# Designing a minibinder against a DUF4185 domain-containing protein

The target is a DUF4185 domain-containing protein from Gemmatimonadota.

Target sequence: MEGFPPEHCRVAACVVGGDEAYVVLDTGPVGYPYLYGSVVSRGPRGWEAGTSGNGGGGWTLTDWEHDLGTAYIYDEAPAGADRIRAVYAEDVKEVAVSGAVYLVAWWRVPSGEMGPEVLAFRVGGTWKPAI

Starting binder sequence: MIKLSVPPSDRGKELLEKYEDEIEEAAEEAAEEAEDPNYTLELNKVIDLADGEDEDDPDSVADPLRFVLTIDGEPEPLNFFFNKDGKLLN

Predicted complex (target, then binder):
């Protein structure tokens, strides 16, 4: 298993919340996704990468002074999914799924006892539970 | 035994009463797999997902009952999903 040099990385999903963003990269060969996620923040020279990892969901500290961070969840989307509902700390978000990877983020939230969770995907106009 | 941390809506109460056996059975199966008979199950929130969406599709999720199941001090979600007519979709 190797790192992901720049010429082998593709942006699979990206969401922006003000001066913060979360980016999911696919470093795998065609047909075999290998996903990495990274918090990105706006610095003096533009967007700068922060903490990254290959876990599909969690919470990453971004504001040490206030103990706030980014909650995130991403993975390969079910075939045909065009929307997702996910929850973190009782905050439900419904967002579009525009490709093979879904990504939902919550900005400037405290760490919780449970991570983010997918509740449902919309496939063919029907909301399917994420069992 | 289901502990309520928030009061359910009238609909949430109806679904909880109608499906109490299924909900408790799922919690017991998880506890048996973990070998901990002293689980706790707490209703976290009834989340209204579907105001104005395609609620007439009998296969489409309209409501969840979202529980926190604690086994050996570790919380995890346990969710049940229902269509607009209150049919369990799990």
């Amino acid at each position: 298993m190797e790192g992901f040099p720049p010429e082998h990385c593709r942006v699979a999903a990206c969401v922006v919340g003000g001066d913060e963003a979360y980016v999911v990269l696919d470093t795998g060969p065609v047909g075999y996704p290998y996903l990495y996620g990274s918090v990105v923040s706006r610095g003096p020279r533009g967007w700068e990468a922060g903490t990254s990892g290959n876990g599909g969901g969690g919470w990453t500290l971004t504001d040490w002074e206030h103990d706030l961070g980014t909650a995130y969840i991403y993975d390969e989307a079910p075939a045909g999914a065009d929307r997702i509902r996910a929850v973190y700390a009782e905050d439900v978000k419904e967002v579009a799924v525009s490709g093979a990877v879904y990504l939902v983020a919550w900005w400037r939230v405290p760490s919780g006892e449970m991570g983010p969770e997918v509740l449902a995907f919309r496939v063919g106009g029907t909301w399917k539970p994420a069992i | 035994m289901i502990k309520l941390s928030v009061p359910p809506s009238d609909r949430g109460k109806e679904l909880l009463e109608k499906y109490e056996d299924e909900i408790e059975e799922a919690a017991e199966e998880a506890a048996e797999e973990a070998e901990d008979p002293n689980y706790t199950l707490e209703l976290n929130k009834v989340i209204d997902l579907a105001d104005g969406e395609d609620e007439d599709d009998p296969d489409s999720v309209a409501d969840p009952l979202r529980f926190v199941l604690t086994i050996d001090g570790e919380p995890e979600p346990l969710n049940f999903f229902f269509n607009k007519d209150g049919k369990l979709l799990n």

All structures and mutation effects described here come from computation, not from laboratory measurement.

## The binder's second and third strands

Q: The starting design is the first parent sequence. Its Pro64, in the second strand, has no consistent contact with the target. What does p.Pro64Val do?

A: Predicted affinity rises, and the variant becomes the parent sequence. Val64 makes no consistent contact either, but binder Lys45 gains a salt bridge to target Glu90 and binder Ile47 reaches target Leu119, while binder Val61 stops resting against target Trp127. Valine suits strands better than proline, so the benefit may come indirectly, through the binder's backbone.

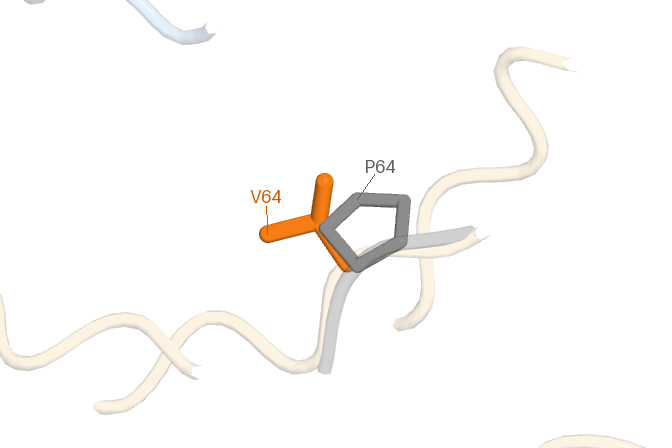
The site of p.Pro64Val, with no target residue near enough to draw; close-ups show the old side chain in gray, the new one in orange and target residues in blue. Each close-up shows one of several predicted models, with close polar atoms joined by dashes; only those that persist from model to model count as bonds in the text.

Q: The next step combines p.Glu35Asp, p.Asp63Thr and p.Pro77Phe. Binder Glu35 and Asp63 make no lasting target contact, while Pro77, in the third strand, lies against target Met114 and Glu117. How does the combination fare?

A: It is a better predicted binder, and all three mutations are carried forward. Asp35 and Thr63 remain out of contact, Phe77 keeps the proline's partners, and binder Arg66 gains a hydrogen bond to the backbone of target Ala89. The ring may cover Met114 more fully, but no single mutation can be credited.

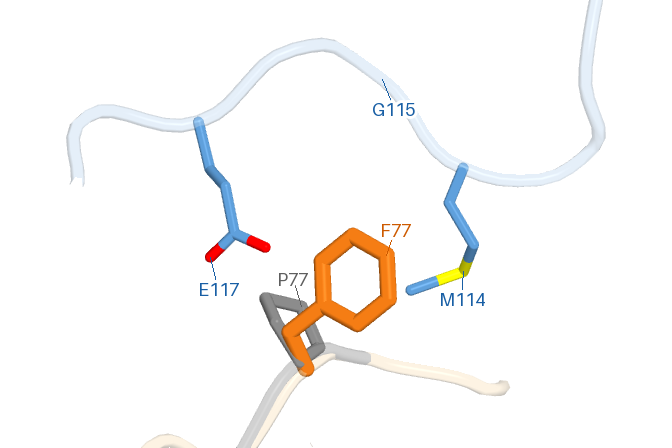
The p.Pro77Phe mutation beside target Met114, Gly115 and Glu117.

## The binder's long loop and nearby strands

Q: Binder Val61 pairs its backbone with target Trp127 and leans on Pro129. Binder Arg66 bonds to the target's Ala89 backbone and forms a salt bridge with Glu117, and binder Glu76 grazes target Met114. What follows from p.Val61Tyr, p.Arg66Lys and p.Glu76Leu together?

A: Predicted affinity falls sharply, so the parent sequence stays. The variant cannot be placed reliably on the target. Tyrosine might crowd the backbone pairing, or lysine might miss arginine's hydrogen bonds, but these possibilities cannot be separated.

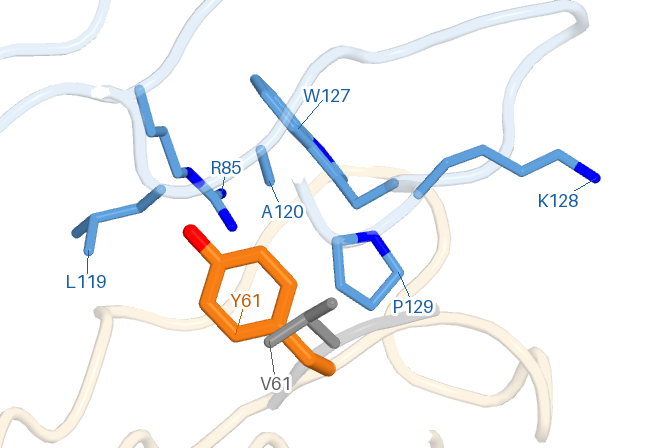
The p.Val61Tyr mutation near target Trp127, Lys128 and Pro129.

Q: Binder Leu49 rests against target Arg85 and hydrogen-bonds to it through its own backbone. Binder Leu89 brushes target Pro129 and Ile131, and Arg66 still links to target Ala89 and Glu117. What happens with p.Leu49Trp, p.Arg66Lys and p.Leu89Glu?

A: This is a much poorer predicted binder, and it is dropped. No dependable binding arrangement emerges. The bulk of tryptophan, the lysine swap or a new charge beside nonpolar target residues could each contribute.

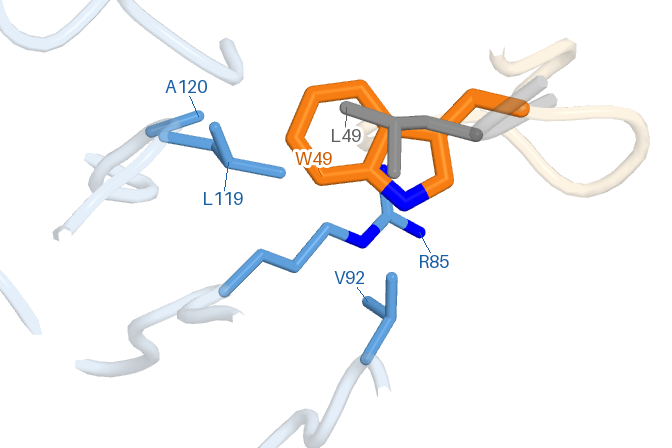
The p.Leu49Trp mutation overlaid on the parent's pose, with target Arg85, Val92 and Leu119.

Q: What if p.Leu49Gly is made alone, at the same binder leucine that contacts target Arg85?

A: The variant is predicted to bind far more weakly and is discarded. Its position on the target becomes uncertain. Glycine could still make a backbone hydrogen bond, so the loss probably reflects the missing nonpolar side chain or a looser loop.

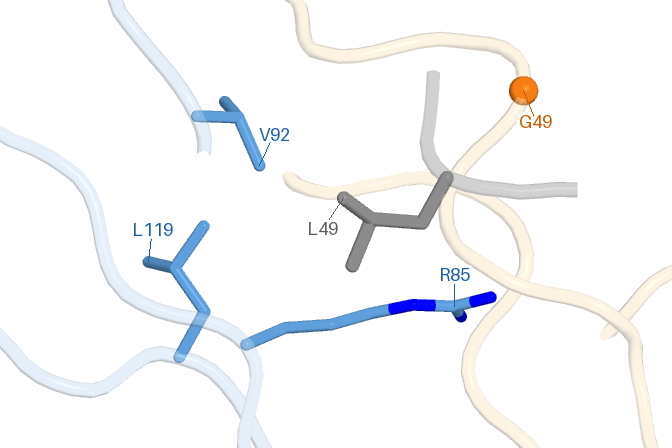
The p.Leu49Gly mutation overlaid on the parent's pose, near target Arg85, Val92 and Leu119.

Q: Binder Ser60, in the same loop, sits against target Trp127 and hydrogen-bonds to its backbone. What is the effect of p.Ser60Ile?

A: Predicted affinity falls steeply, and Ser60 is kept. The model finds no convincing complex. Isoleucine has no hydroxyl and branches close to the backbone, which likely suits this close approach to the target poorly.

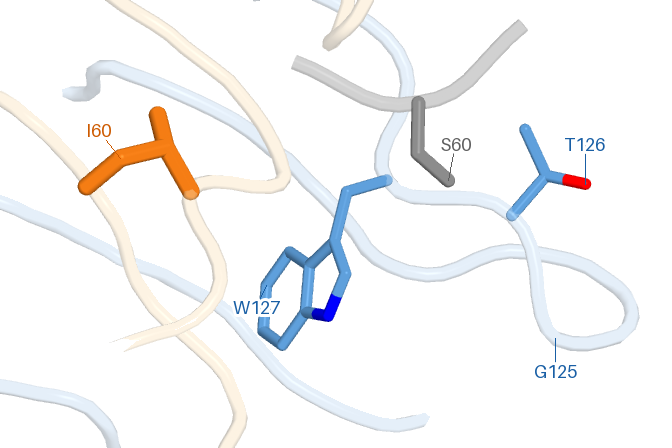
The p.Ser60Ile mutation overlaid on the parent's pose, beside target Gly125, Thr126 and Trp127.

## Around target Met114, Pro129 and Ile131

Q: Asn90, the binder's last residue, only skims target Ile131. How does p.Asn90Gln compare with the parent sequence?

A: It is a poorer predicted binder and is set aside. The longer Gln90 does settle against Ile131, so added contact need not mean a better design. The contacts do not explain the decline.

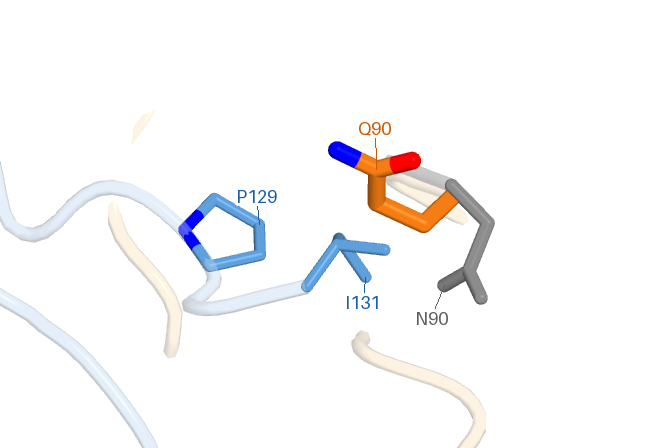
The p.Asn90Gln mutation with target Pro129 and Ile131.

Q: Binder Pro75, in the third strand, lies against target Met114. What comes of p.Pro75Ile?

A: Weaker binding is predicted, so the proline stays. Ile75 touches the same methionine, leaving no obvious lost contact. Proline's rigid ring may help shape this part of the binder, in which case the earlier proline replacements offer no general rule.

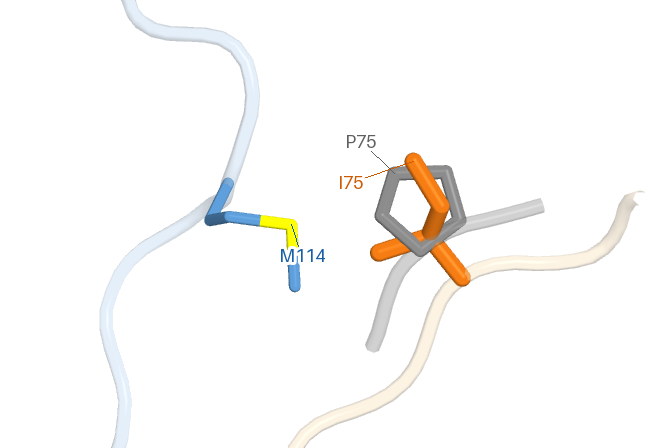
The p.Pro75Ile mutation next to target Met114.

Q: Further along that strand, binder Phe81 covers target Leu119, Pro129 and Ile131. What does p.Phe81Ile do?

A: Predicted affinity falls heavily, and the mutation is rejected. The binder no longer has a well-defined placement. Although isoleucine is also hydrophobic, it probably cannot span this nonpolar patch as a broad, flat ring does.

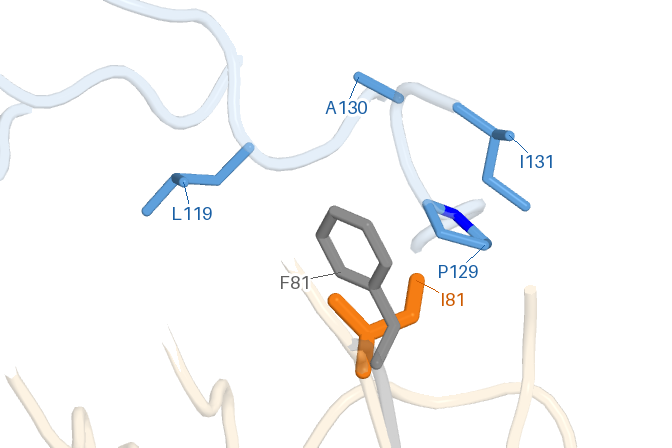
The p.Phe81Ile mutation overlaid on the parent's pose, with target Leu119, Pro129, Ala130 and Ile131.

## Around target Trp127 and Glu117

Q: Binder Ser60 bonds to and rests on target Trp127, Glu76 lightly touches target Met114, and Phe77 lies on target Met114 and Glu117. How do p.Ser60Thr, p.Glu76Arg and p.Phe77Met fare together?

A: The result is a far poorer predicted binder, and none of the three is kept. Thr60 retains the hydrogen bond but no longer nestles against Trp127. Arg76 still only grazes Met114, and Met77 keeps Met114 but loses Glu117. The reduced packing at 60 or 77 may be responsible, though the charge reversal at 76 cannot be excluded.

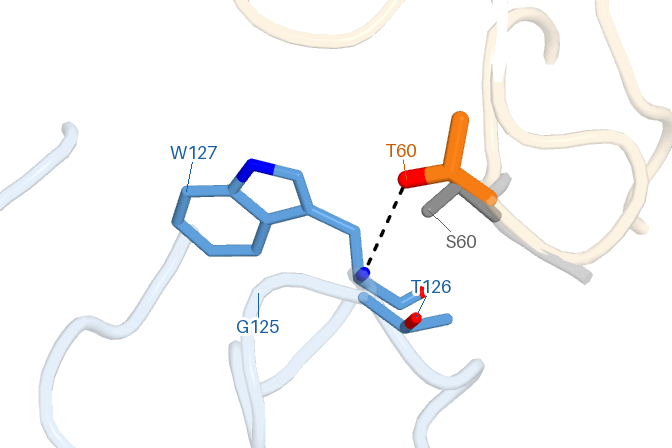
The p.Ser60Thr mutation near target Gly125, Thr126 and Trp127.

Q: With binder Ser60 still against target Trp127 and bonded to its backbone, what does p.Ser60Asp do alone?

A: It is predicted to bind much more weakly, and the parent sequence stands. Asp60 preserves the local contacts, yet binder Leu49 loses its hydrogen bond to target Arg85, and binder Arg66 loses its bond to target Ala89. A larger, charged group may shift the whole binder. Together with the isoleucine and threonine variants, this suggests there is little room for more than serine.

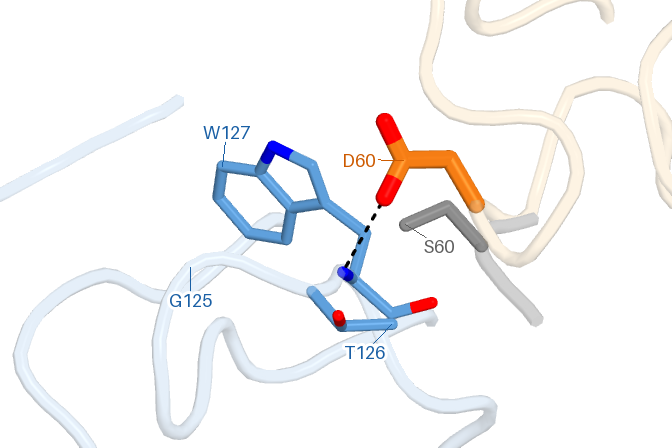
The p.Ser60Asp mutation beside target Gly125, Thr126 and Trp127.

Q: Binder Asp59 skirts target Thr126 and Trp127, Arg66 bonds to target Ala89 and Glu117, and Leu89 brushes target Pro129 and Ile131. What results from p.Asp59Ser, p.Arg66Gln and p.Leu89Tyr?

A: A large fall in predicted affinity rules out this set. Ser59 stays peripheral, Tyr89 rests on Pro129, and binder Val61 gains contact with target Lys128. Gln66 hydrogen-bonds to Glu117 but gives up the salt bridge and the Ala89 bond. Losing these with little in return could matter, but this step does not isolate the cause.

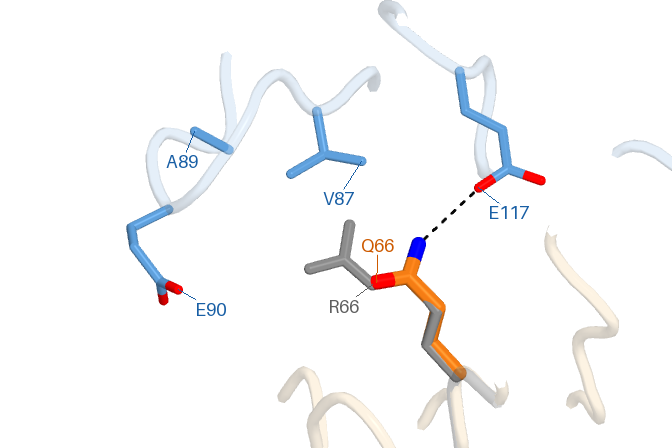
The p.Arg66Gln mutation among target Val87, Ala89, Glu90 and Glu117.

## The rim of the interface

Q: Binder Asp54, in the long loop, makes only glancing contact with target Trp127. What is the effect of p.Asp54Ser?

A: Predicted affinity is essentially unchanged, and the parent sequence is retained. Ser54 touches Trp127 just as lightly, suggesting that the charge here contributes little.

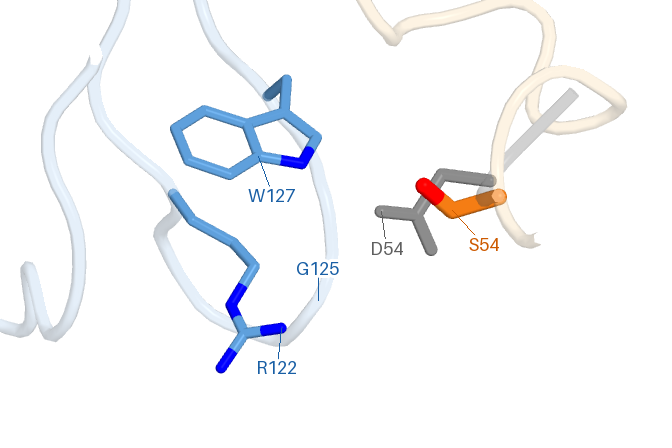
The p.Asp54Ser mutation with target Arg122, Gly125 and Trp127.

Q: At the binder's end, Asn90 still just reaches target Ile131. How does p.Asn90Ile fare?

A: This variant is predicted to bind more weakly and is not adopted. Ile90 only grazes target Pro129 and Ile131, while binder Phe81 loses contact with Ile131. That loss may contribute, though it does not account for the earlier glutamine result.

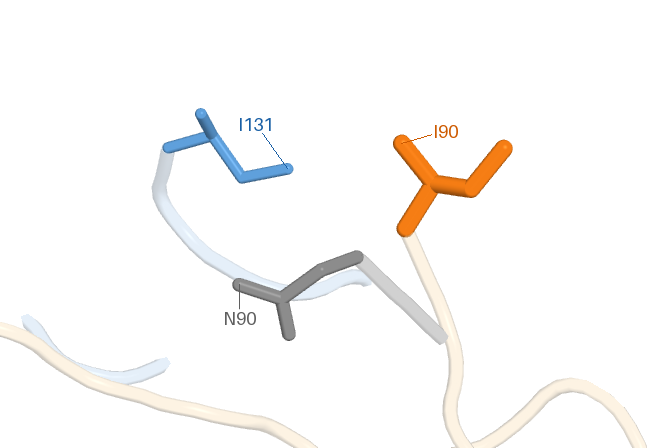
The p.Asn90Ile mutation near target Ile131.

Q: Binder Asp57, in the long loop, hydrogen-bonds to target Thr126. What follows from p.Asp57Asn?

A: It is about as good a predicted binder as the parent sequence, which stays in place. Asn57 keeps the bond to Thr126. A similarly shaped polar group seems sufficient, with or without a charge.

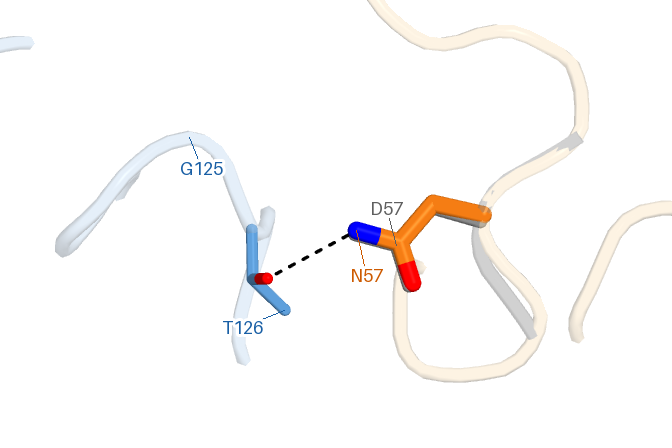
The p.Asp57Asn mutation beside target Gly125 and Thr126.

## Around target Arg85, Val87 and Leu119

Q: Binder Leu49 lies against target Arg85 and makes a backbone hydrogen bond to it. What happens with p.Leu49Asn?

A: Predicted affinity falls a long way, so leucine remains. No trustworthy complex is obtained. Asparagine is roughly leucine's shape but polar. Alongside the glycine and tryptophan variants, this points to a preference for a medium-sized hydrophobic side chain, although tryptophan was never tried alone.

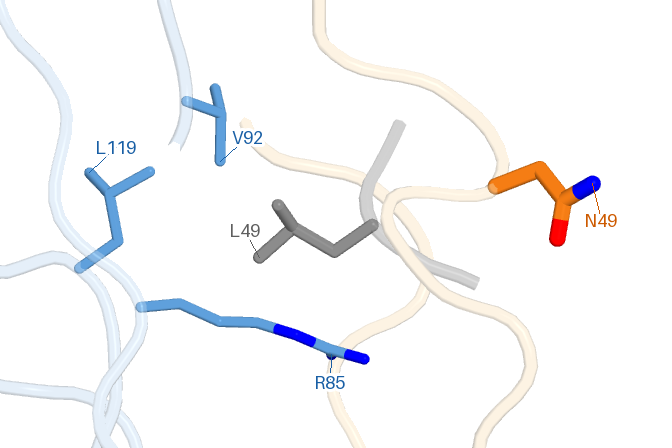
The p.Leu49Asn mutation overlaid on the parent's pose, with target Arg85, Val92 and Leu119.

Q: Binder Arg66, in the second strand, has its salt bridge to target Glu117 and its hydrogen bond to the target's Ala89 backbone. What does p.Arg66Phe do?

A: It gives a much poorer predicted binder and is not kept. The binder's placement becomes unreliable. Phenylalanine can make neither polar interaction, and its rigid ring may fit badly where a flexible chain lay.

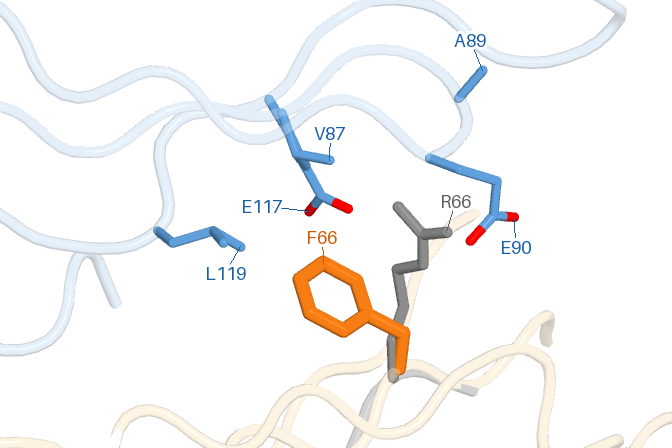
The p.Arg66Phe mutation overlaid on the parent's pose, near target Val87, Ala89, Glu117 and Leu119.

Q: Starting again from binder Arg66, with its bonds to target Glu117 and Ala89, what does p.Arg66Met do?

A: The variant is predicted to bind more tightly and becomes the parent sequence. Met66 gives up the polar bonds and lies against target Val87, Glu117 and Leu119, while binder Ile47 gains contact with target Val87 and Val92. A slim, flexible, nonpolar chain seems to complete a hydrophobic cluster. Phenylalanine may be too broad for it, and lysine and glutamine too polar, though those two were only tried with other mutations.

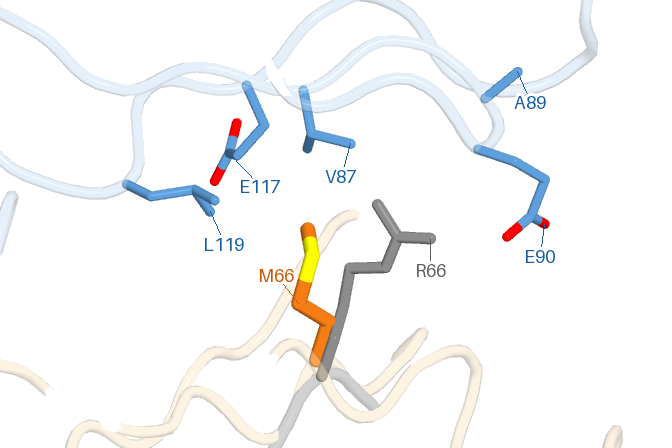
The p.Arg66Met mutation among target Val87, Ala89, Glu117 and Leu119.

## What this target wants from a binder

The best design carries p.Glu35Asp, p.Asp63Thr, p.Pro64Val, p.Arg66Met and p.Pro77Phe. It is a far better predicted binder than the starting design, and its interface is modelled with confidence.

Final binder sequence: MIKLSVPPSDRGKELLEKYEDEIEEAAEEAAEEADDPNYTLELNKVIDLADGEDEDDPDSVATVLMFVLTIDGEPEFLNFFFNKDGKLLN

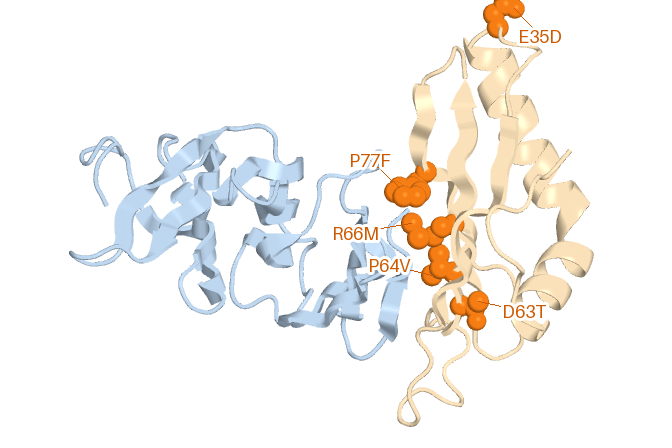
The whole final complex, with the target in pale blue, the binder in pale orange and side chains that differ from the start as orange spheres.

The predictions favor nonpolar cover for the target's strands. Binder Ile47 and a flexible Met66 share target Val87 and Leu119, and the aromatic Phe81 spans Leu119 and Pro129 through Ile131. Binder position 49 favors leucine against target Arg85, which also forms a salt bridge with binder Asp51 in the final model. Target Met114 is covered by binder Val68, Pro75 and Phe77, with proline preferred over isoleucine at 75.

Polar contacts appear to position the binder. A small Ser60 and the backbone of Val61 bond to target Trp127, and binder Asn79 bonds to target Glu117. Binder positions 54 and 57 tolerate the neutral polar replacements tried, while valine is favored over proline at 64 despite making no steady contact.

The predictions argue against enlarging binder Ser60, putting glycine or asparagine at 49, shrinking Phe81 to isoleucine, placing phenylalanine at 66, or exchanging Asn90 for glutamine or isoleucine. They also suggest that a salt bridge to target Glu117 can be given up when a well-fitting nonpolar side chain takes its place.